# Mutating a minibinder against a LytTR-type domain

The target is an HTH LytTR-type domain-containing protein from Bacteroidota, possibly a single domain of the full protein. The site considered here comprises a short strand, the residues flanking it, and a helix near the C-terminus.

Target sequence: MNTNTSTHSKLYIDRKKVAIDYSDIVYLEGDENYTIIYLSNGKKVLCARTLKDITNHIQSGEFCRIHRSYCINLNHIRNYKRSDQEVEMTNGHRFGVARRKKTLFEKQVSDFWNSEENH

Starting minibinder, 93 residues: MSAADKAFEEFKDYAKSEEEAKLLRSVLEVLEKPADGDETIIPLTEIEINIIIVAKNEGYSKEDADKVIENAREMAKDQGRGDGVLILPLPKQ

Folding the sequences together gives this model.
């Protein structure tokens, strides 16, 4: 019995030999020609694709490119401190949100919340 | 008593149900930070975004979260500041 109702929400890498559930991804980090995929179990997956390439493949509103080098999963945000320009992820990592991007980030969180898939 | 507990005691009557009160308390704990003097001025949008985040992470319904958001807006109006800020009685660290 398959209990995972989100099978269409997978990132496929390594010629589709590896599938990673979106729900397991906390954030993605671009490192030149590589992307590091940070998982909720504390493990990392190194992918020989750029962050741009991977994020273009992801067709889900739960991922937000908050920085040239970072794309975060909105399902894994712990808190947001607007005055500190900082978002904290559930694994303890913290990201700065540029001053000019605060309103856009806040709108993306609200839009994701109103999509009804996260209740 | 934590700063969040002190702030919650001041505003708990705005929560109309046990679920609303629990969500409010959790949000105040996330927002707890040093204040200059005895009060913290927090943009209402920061409070609303953290209500959304906490509600999702802890499994509250959208209906309950929206009620707590409206309660936060009511609290801000009752304080007489009106335009997008809420003042919390958080202790100076």
């Amino acid at each position: 019995m398959n209990t995972n109702t989100s099978t269409h929400s997978k990132l496929y890498i390594d010629r589709k030999k590896v599938a990673i559930d979106y729900s397991d991804i906390v954030y993605l980090e671009g490192d030149e020609n590589y992307t590091i995929i940070y998982l909720s179990n504390g493990k990392k997956v190194l992918c020989a694709r750029t962050l741009k390439d991977i994020t273009n493949h992801i067709q889900s509103g739960e991922f937000c490119r908050i920085h040239r080098s970072y794309c975060i999963n909105l399902n894994h945000i712990r808190n947001y401190k607007r005055s500190d320009q900082e978002v904290e992820m559930t694994n303890g990592h913290r990201f700065g949100v540029a001053r000019r991007k605060k309103t856009l980030f806040e709108k993306q969180v609200s839009d994701f919340w109103n999509s009804e898939e996260n209740h | 008593m934590s700063a969040a507990d002190k702030a919650f005691e001041e505003f708990k009557d705005y929560a109309k149900s046990e679920e609303e009160a629990k969500l409010l308390r959790s949000v105040l704990e996330v927002l707890e930070k040093p204040a200059d003097g005895d009060e913290t001025i927090i943009p209402l949008t920061e409070i609303e975004i953290n209500i959304i985040i906490v509600a999702k992470n802890e499994g509250y319904s959208k209906e309950d979260a929206d009620k707590v958001i409206e309660n936060a807006r009511e609290m801000a109006k009752d304080q007489g500041r009106g335009d997008g800020v809420l003042i919390l009685p958080l202790p100076k660290q």

All structures and changes in binding were predicted by computer, and none was measured at the bench. Each variant was made from, and compared with, the best design so far, called the parent. Mutations always refer to the binder.

## 1. I52V and K62A

Together, I52V and K62A were computed to be unfavorable. They shortened a hydrophobic side chain in helix 3 and removed a positive charge from helix 4. Neither the starting design nor the variant could be placed reliably on the target, so contacts offered no explanation. The starting design remained the parent.

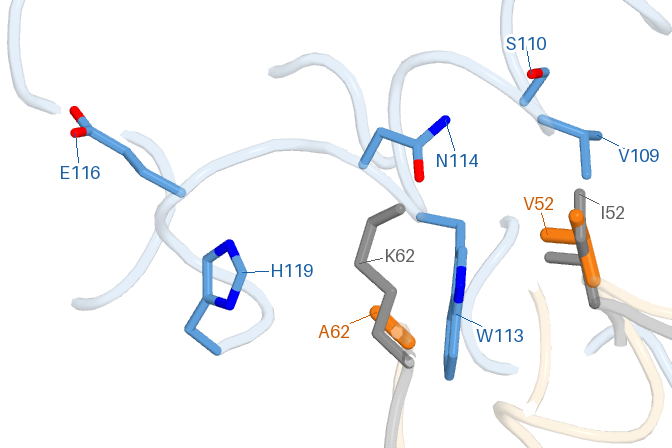
I52V and K62A with target V109, S110, W113 and N114; old side chains are gray, new ones orange and target residues blue. The close-ups each come from a single predicted structure, whose polar contacts are dashed; the text counts only contacts that most of the models share.

## 2. A55M

With A55M, the modelled interface deteriorated. A small methyl side chain in helix 3 became long and flexible, but the binder still had no well-defined position on the target. The mutation was dropped.

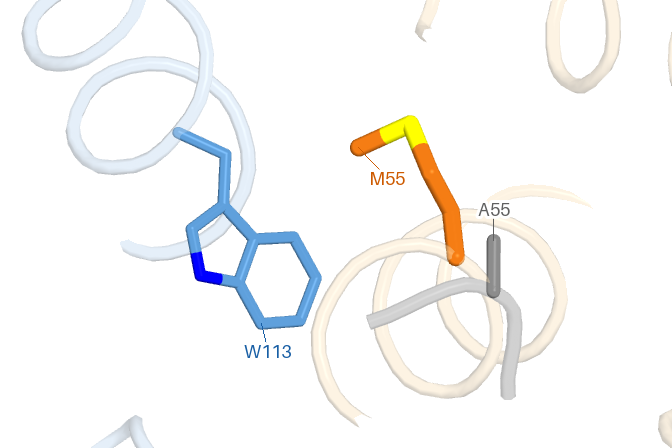
A55M with target W113.

## 3. K56T

K56T was predicted to be tolerated, with no clear gain. The parent's lysine in helix 3 had no assignable partner, whereas the shorter, uncharged threonine rested against target N75. That contact brought no evident advantage, and the parent was kept.

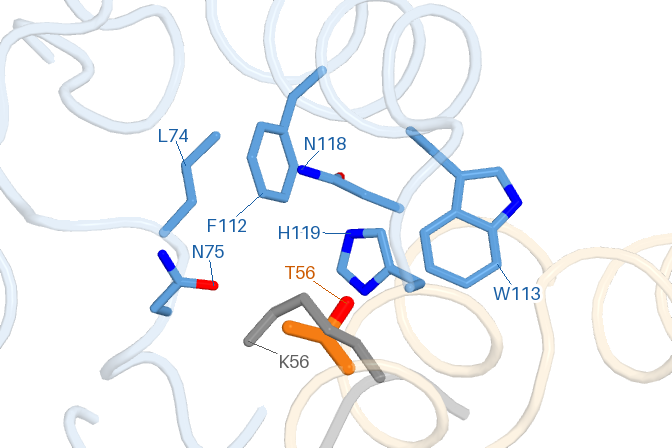
K56T with target L74, N75, F112 and W113.

## 4. N50I and K62Y

The combination of N50I and K62Y was predicted to be damaging. An amide in helix 3 became hydrophobic and a lysine in helix 4 became aromatic. The extra nonpolar surface produced no dependable binding mode, and both mutations were discarded.

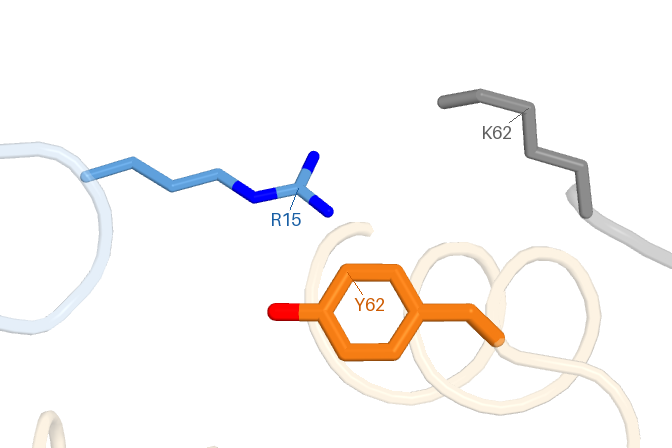
K62Y with target R15, the parent superimposed on the variant's pose.

## 5. E46M

E46M left the modelled interface about as good as before. Methionine removed a negative charge from helix 3 while keeping a similar length. The binder's placement remained uncertain, and the mutation was not adopted.

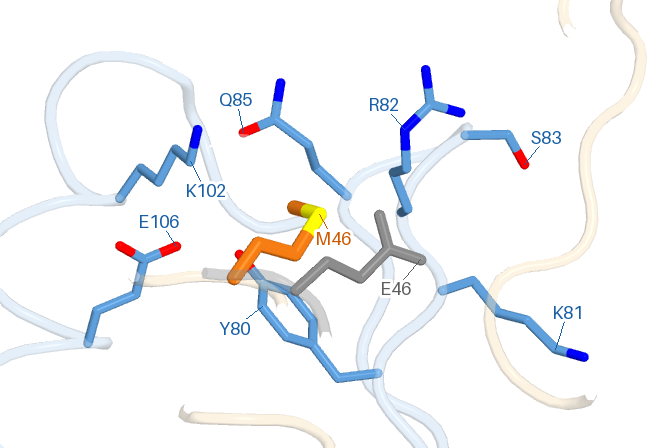
E46M with target Y80, K81, R82 and E106.

## 6. K62E

The charge reversal K62E in helix 4 was computed to be unfavorable, and the parent stayed. Every replacement of this lysine had accompanied a setback, hinting that it was useful, although only this variant changed it alone. With no reliable model of the complex, the cause was unclear.

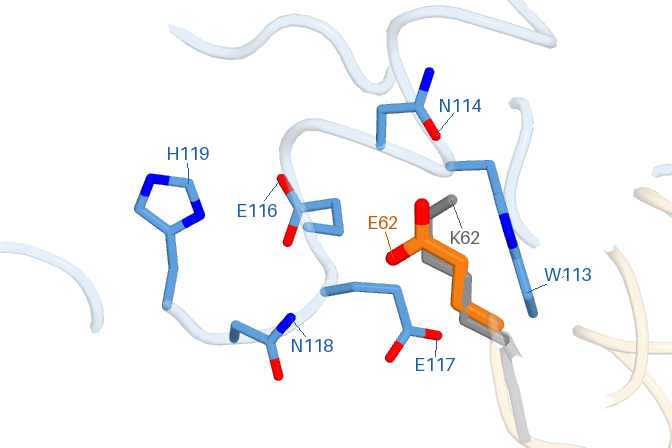
K62E with target W113, N114, E116 and E117.

## 7. T45Y

After T45Y, the modelled interface deteriorated. Tyrosine put a bulky ring in place of a small, branched side chain in helix 3. Neither complex was defined well enough to show whether crowding was responsible. The parent kept its threonine.

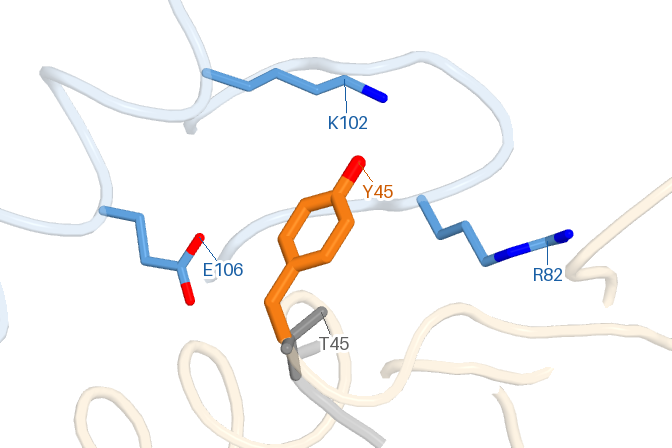
T45Y with target R82, K102 and E106.

## 8. D66E

D66E was computed to be roughly neutral. It lengthened an acidic side chain in helix 4 by one methylene group, leaving the charge intact and the binding mode unresolved. It was not carried forward.

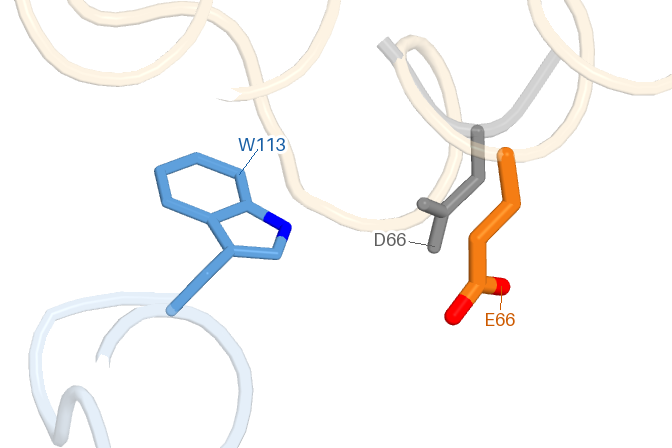
D66E with target W113.

## 9. I49R

For I49R, the predicted effect was damaging. A branched hydrocarbon in helix 3 gave way to a long, positively charged side chain, which is costly to bury without a partner. No trustworthy contacts emerged for either residue, and isoleucine stayed.

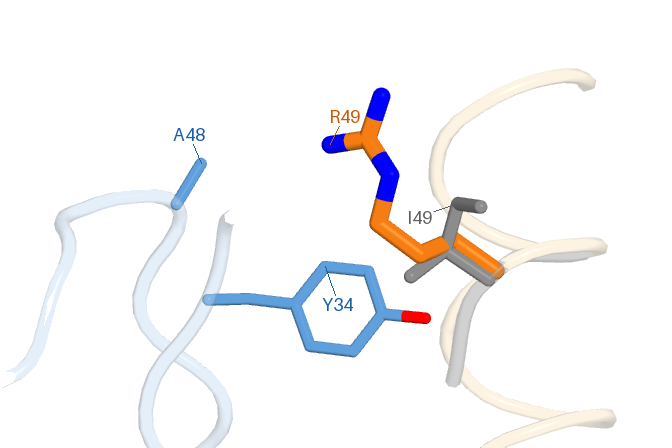
I49R with target Y34 and A48, the parent overlaid on the variant's pose.

## 10. I49K

I49K was likewise computed to be unfavorable and was set aside. The binder's orientation was again uncertain. Taken together, the arginine and lysine results suggested that position 49 suited a hydrophobic residue better than a long, basic one.

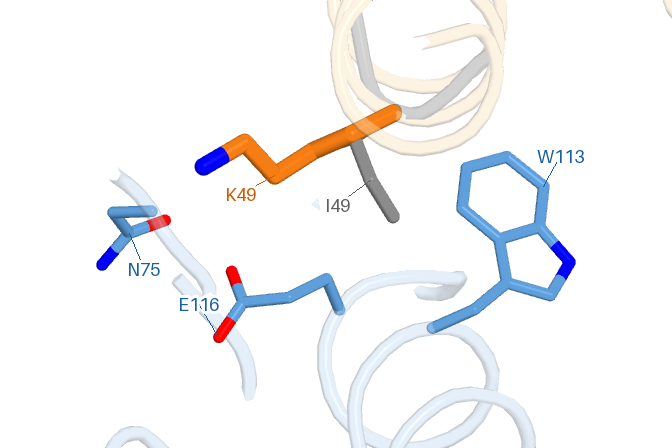
I49K with target N75, W113 and E116, the parent overlaid on the variant's pose.

## 11. P34L

With P34L in helix 2, the modelled interface improved greatly. Where the parent had lacked a convincing position, the variant settled onto the site. Its leucine lay against target N79 and K81, and its backbone formed a hydrogen bond with K81.

Proline restricts the backbone and has no amide hydrogen to donate. Leucine lifts both limits and reaches farther, so it may have helped through backbone geometry, through contact with the hydrocarbon stem of the target's lysine, or both. This variant became the parent.

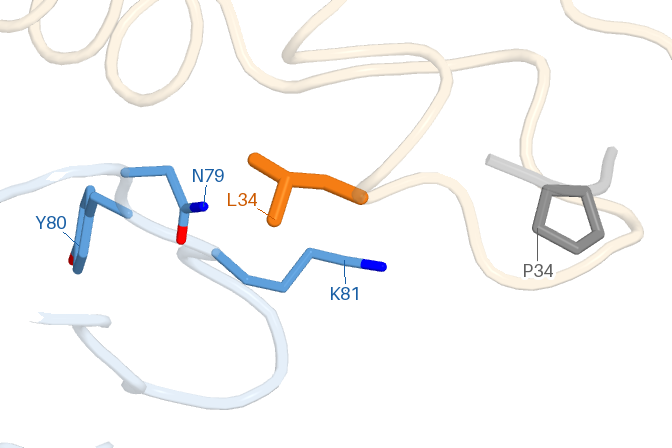
P34L with target N79, Y80 and K81, the earlier binder superimposed on the new pose.

## 12. L34D and A65Q

Pairing L34D with A65Q was predicted to be severely damaging. In the parent, L34 had engaged target N79 and K81, while A65 in helix 4 touched target W113. The variant no longer had a credible binding mode. Aspartate may have been too short and polar to replace leucine, or glutamine too large beside the tryptophan, but their effects were not separated. Neither was kept.

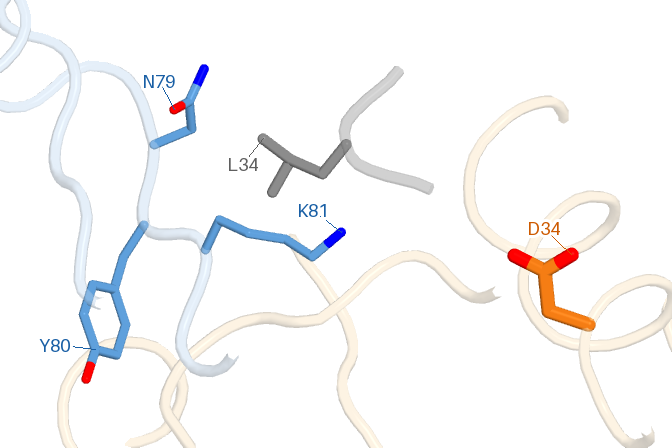
L34D with target N79, Y80 and K81, the variant superimposed on the parent's pose.

## 13. I52V

I52V, now tested alone on the parent carrying L34, was computed to be strongly unfavorable. Isoleucine had spanned target V109 and W113, whereas valine reached only W113. Elsewhere, binder E39 lost its salt bridge to target K81, and binder K56 its hydrogen bond to target N75. Binder T45 gave up contact with target E106 and gained a hydrogen bond to target R82.

Such widespread changes after the loss of one carbon suggested that I52 helped seat the whole binder against the target's hydrophobic patch. The parent was retained.

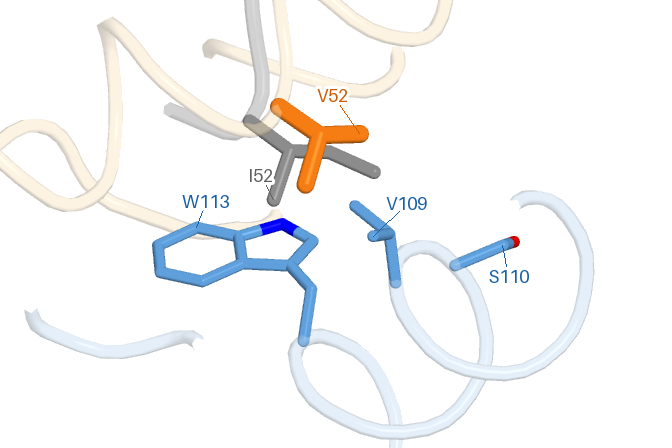
I52V with target V109, S110 and W113.

## 14. T45V and G82K

The double mutation T45V and G82K was predicted to be advantageous. Valine touched target R82 and E106, as threonine had. Binder position 82, in a loop, had no persistent target contact before or after, while binder K62 gained contact with target E117.

Valine keeps threonine's shape but swaps its hydroxyl for a methyl, which may have suited the nonpolar stems of those charged target residues. Neither mutation could be credited alone, and both passed into the new parent.

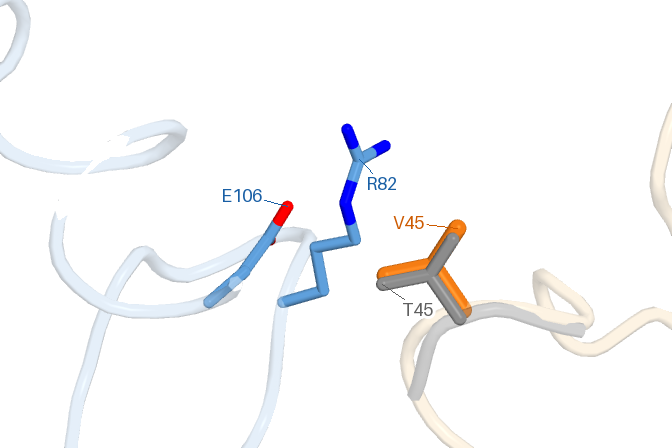
T45V with target R82 and E106.

## 15. A35R and N50S

When A35R and N50S were introduced together, the modelled interface deteriorated. Binder A35, in a loop, had only grazed target K81, while N50 had hydrogen-bonded to the backbone of target Y80. Neither replacement kept a lasting contact. The binder also lost E39's salt bridge to target K81, A55's contact with target W113, and K62's hydrogen bond to target N114.

Serine was plausibly too short to reach the target strand, although the arginine may also have contributed. Both mutations were rejected.

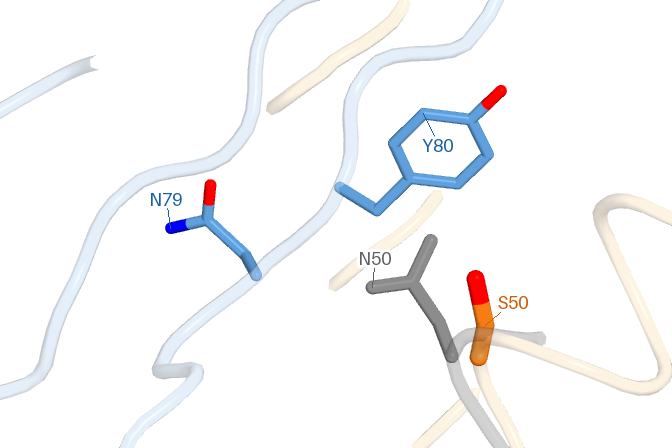
N50S with target N79 and Y80.

## 16. K67S

K67S made no appreciable difference to the modelled interface. Neither lysine nor serine at this helix 4 position engaged the target consistently, which fitted the neutral result. The parent went unchanged.

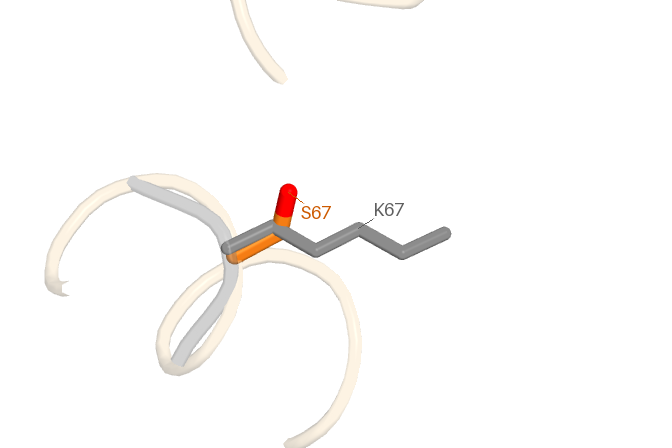
K67S, with no target residue near enough to be drawn.

## 17. G37K

The loop mutation G37K was computed to be favorable and was kept. Neither residue held a stable contact with the target, and binder K62 lost its contact with target E117, so the contacts did not explain the gain. Lysine might have restricted the loop's flexibility or offset the negative charge of neighboring binder residues, but both ideas are conjecture.

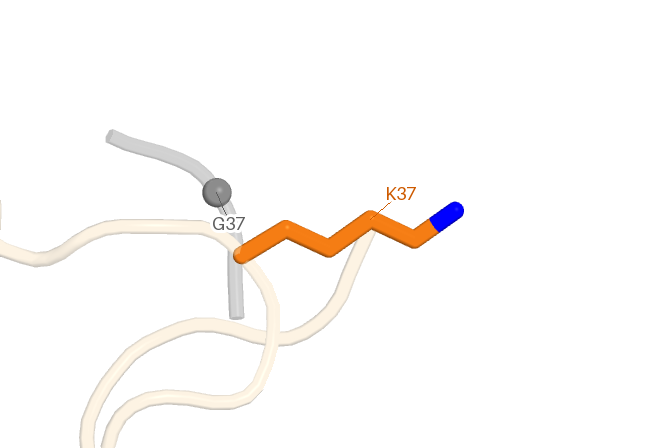
G37K, with no target residue close enough to appear.

## The resulting design

The best design carried P34L, G37K, T45V and G82K. Its modelled interface was greatly improved over the start and was predicted with confidence.

Final sequence: MSAADKAFEEFKDYAKSEEEAKLLRSVLEVLEKLADKDETIIPLVEIEINIIIVAKNEGYSKEDADKVIENAREMAKDQGRKDGVLILPLPKQ

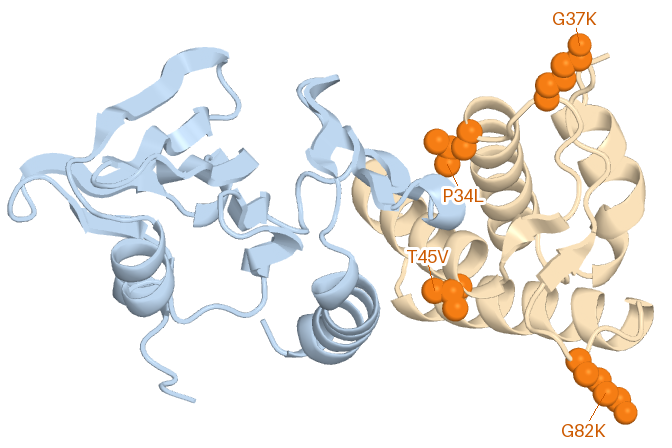
The final complex, with the target pale blue, the binder pale orange and side chains that differ from the start as orange spheres.

## What this target wants from a binder

Along the target strand, the predictions favored nonpolar packing combined with backbone hydrogen bonds. Leucine at binder position 34, against target N79 and K81, gave the clearest gain. Binder I53 covered target I77 through N79, while the polar side chains of binder E46, N50 and N57 bonded to the backbone of target R82, Y80 and I77, respectively. Binder P43 and V45 rested against target R82.

On the target's C-terminal helix, the models favored hydrophobic side chains with enough reach: binder I49 against target E106 and V109, and binder I52 across target V109 and W113. Binder K56 and K62 also lay against that tryptophan. Salt bridges joined binder E39 to target K81 and binder K56 to target E116, although their individual value was not established.

The predictions argued most directly against shortening I52 to valine. They also disfavored L34D and N50S, each tested only alongside another mutation. Tyrosine at 45, basic residues at 49, methionine at 55 and replacement of K62 looked unfavorable too, on weaker evidence, since they were tried before the binder had a defined position on the target.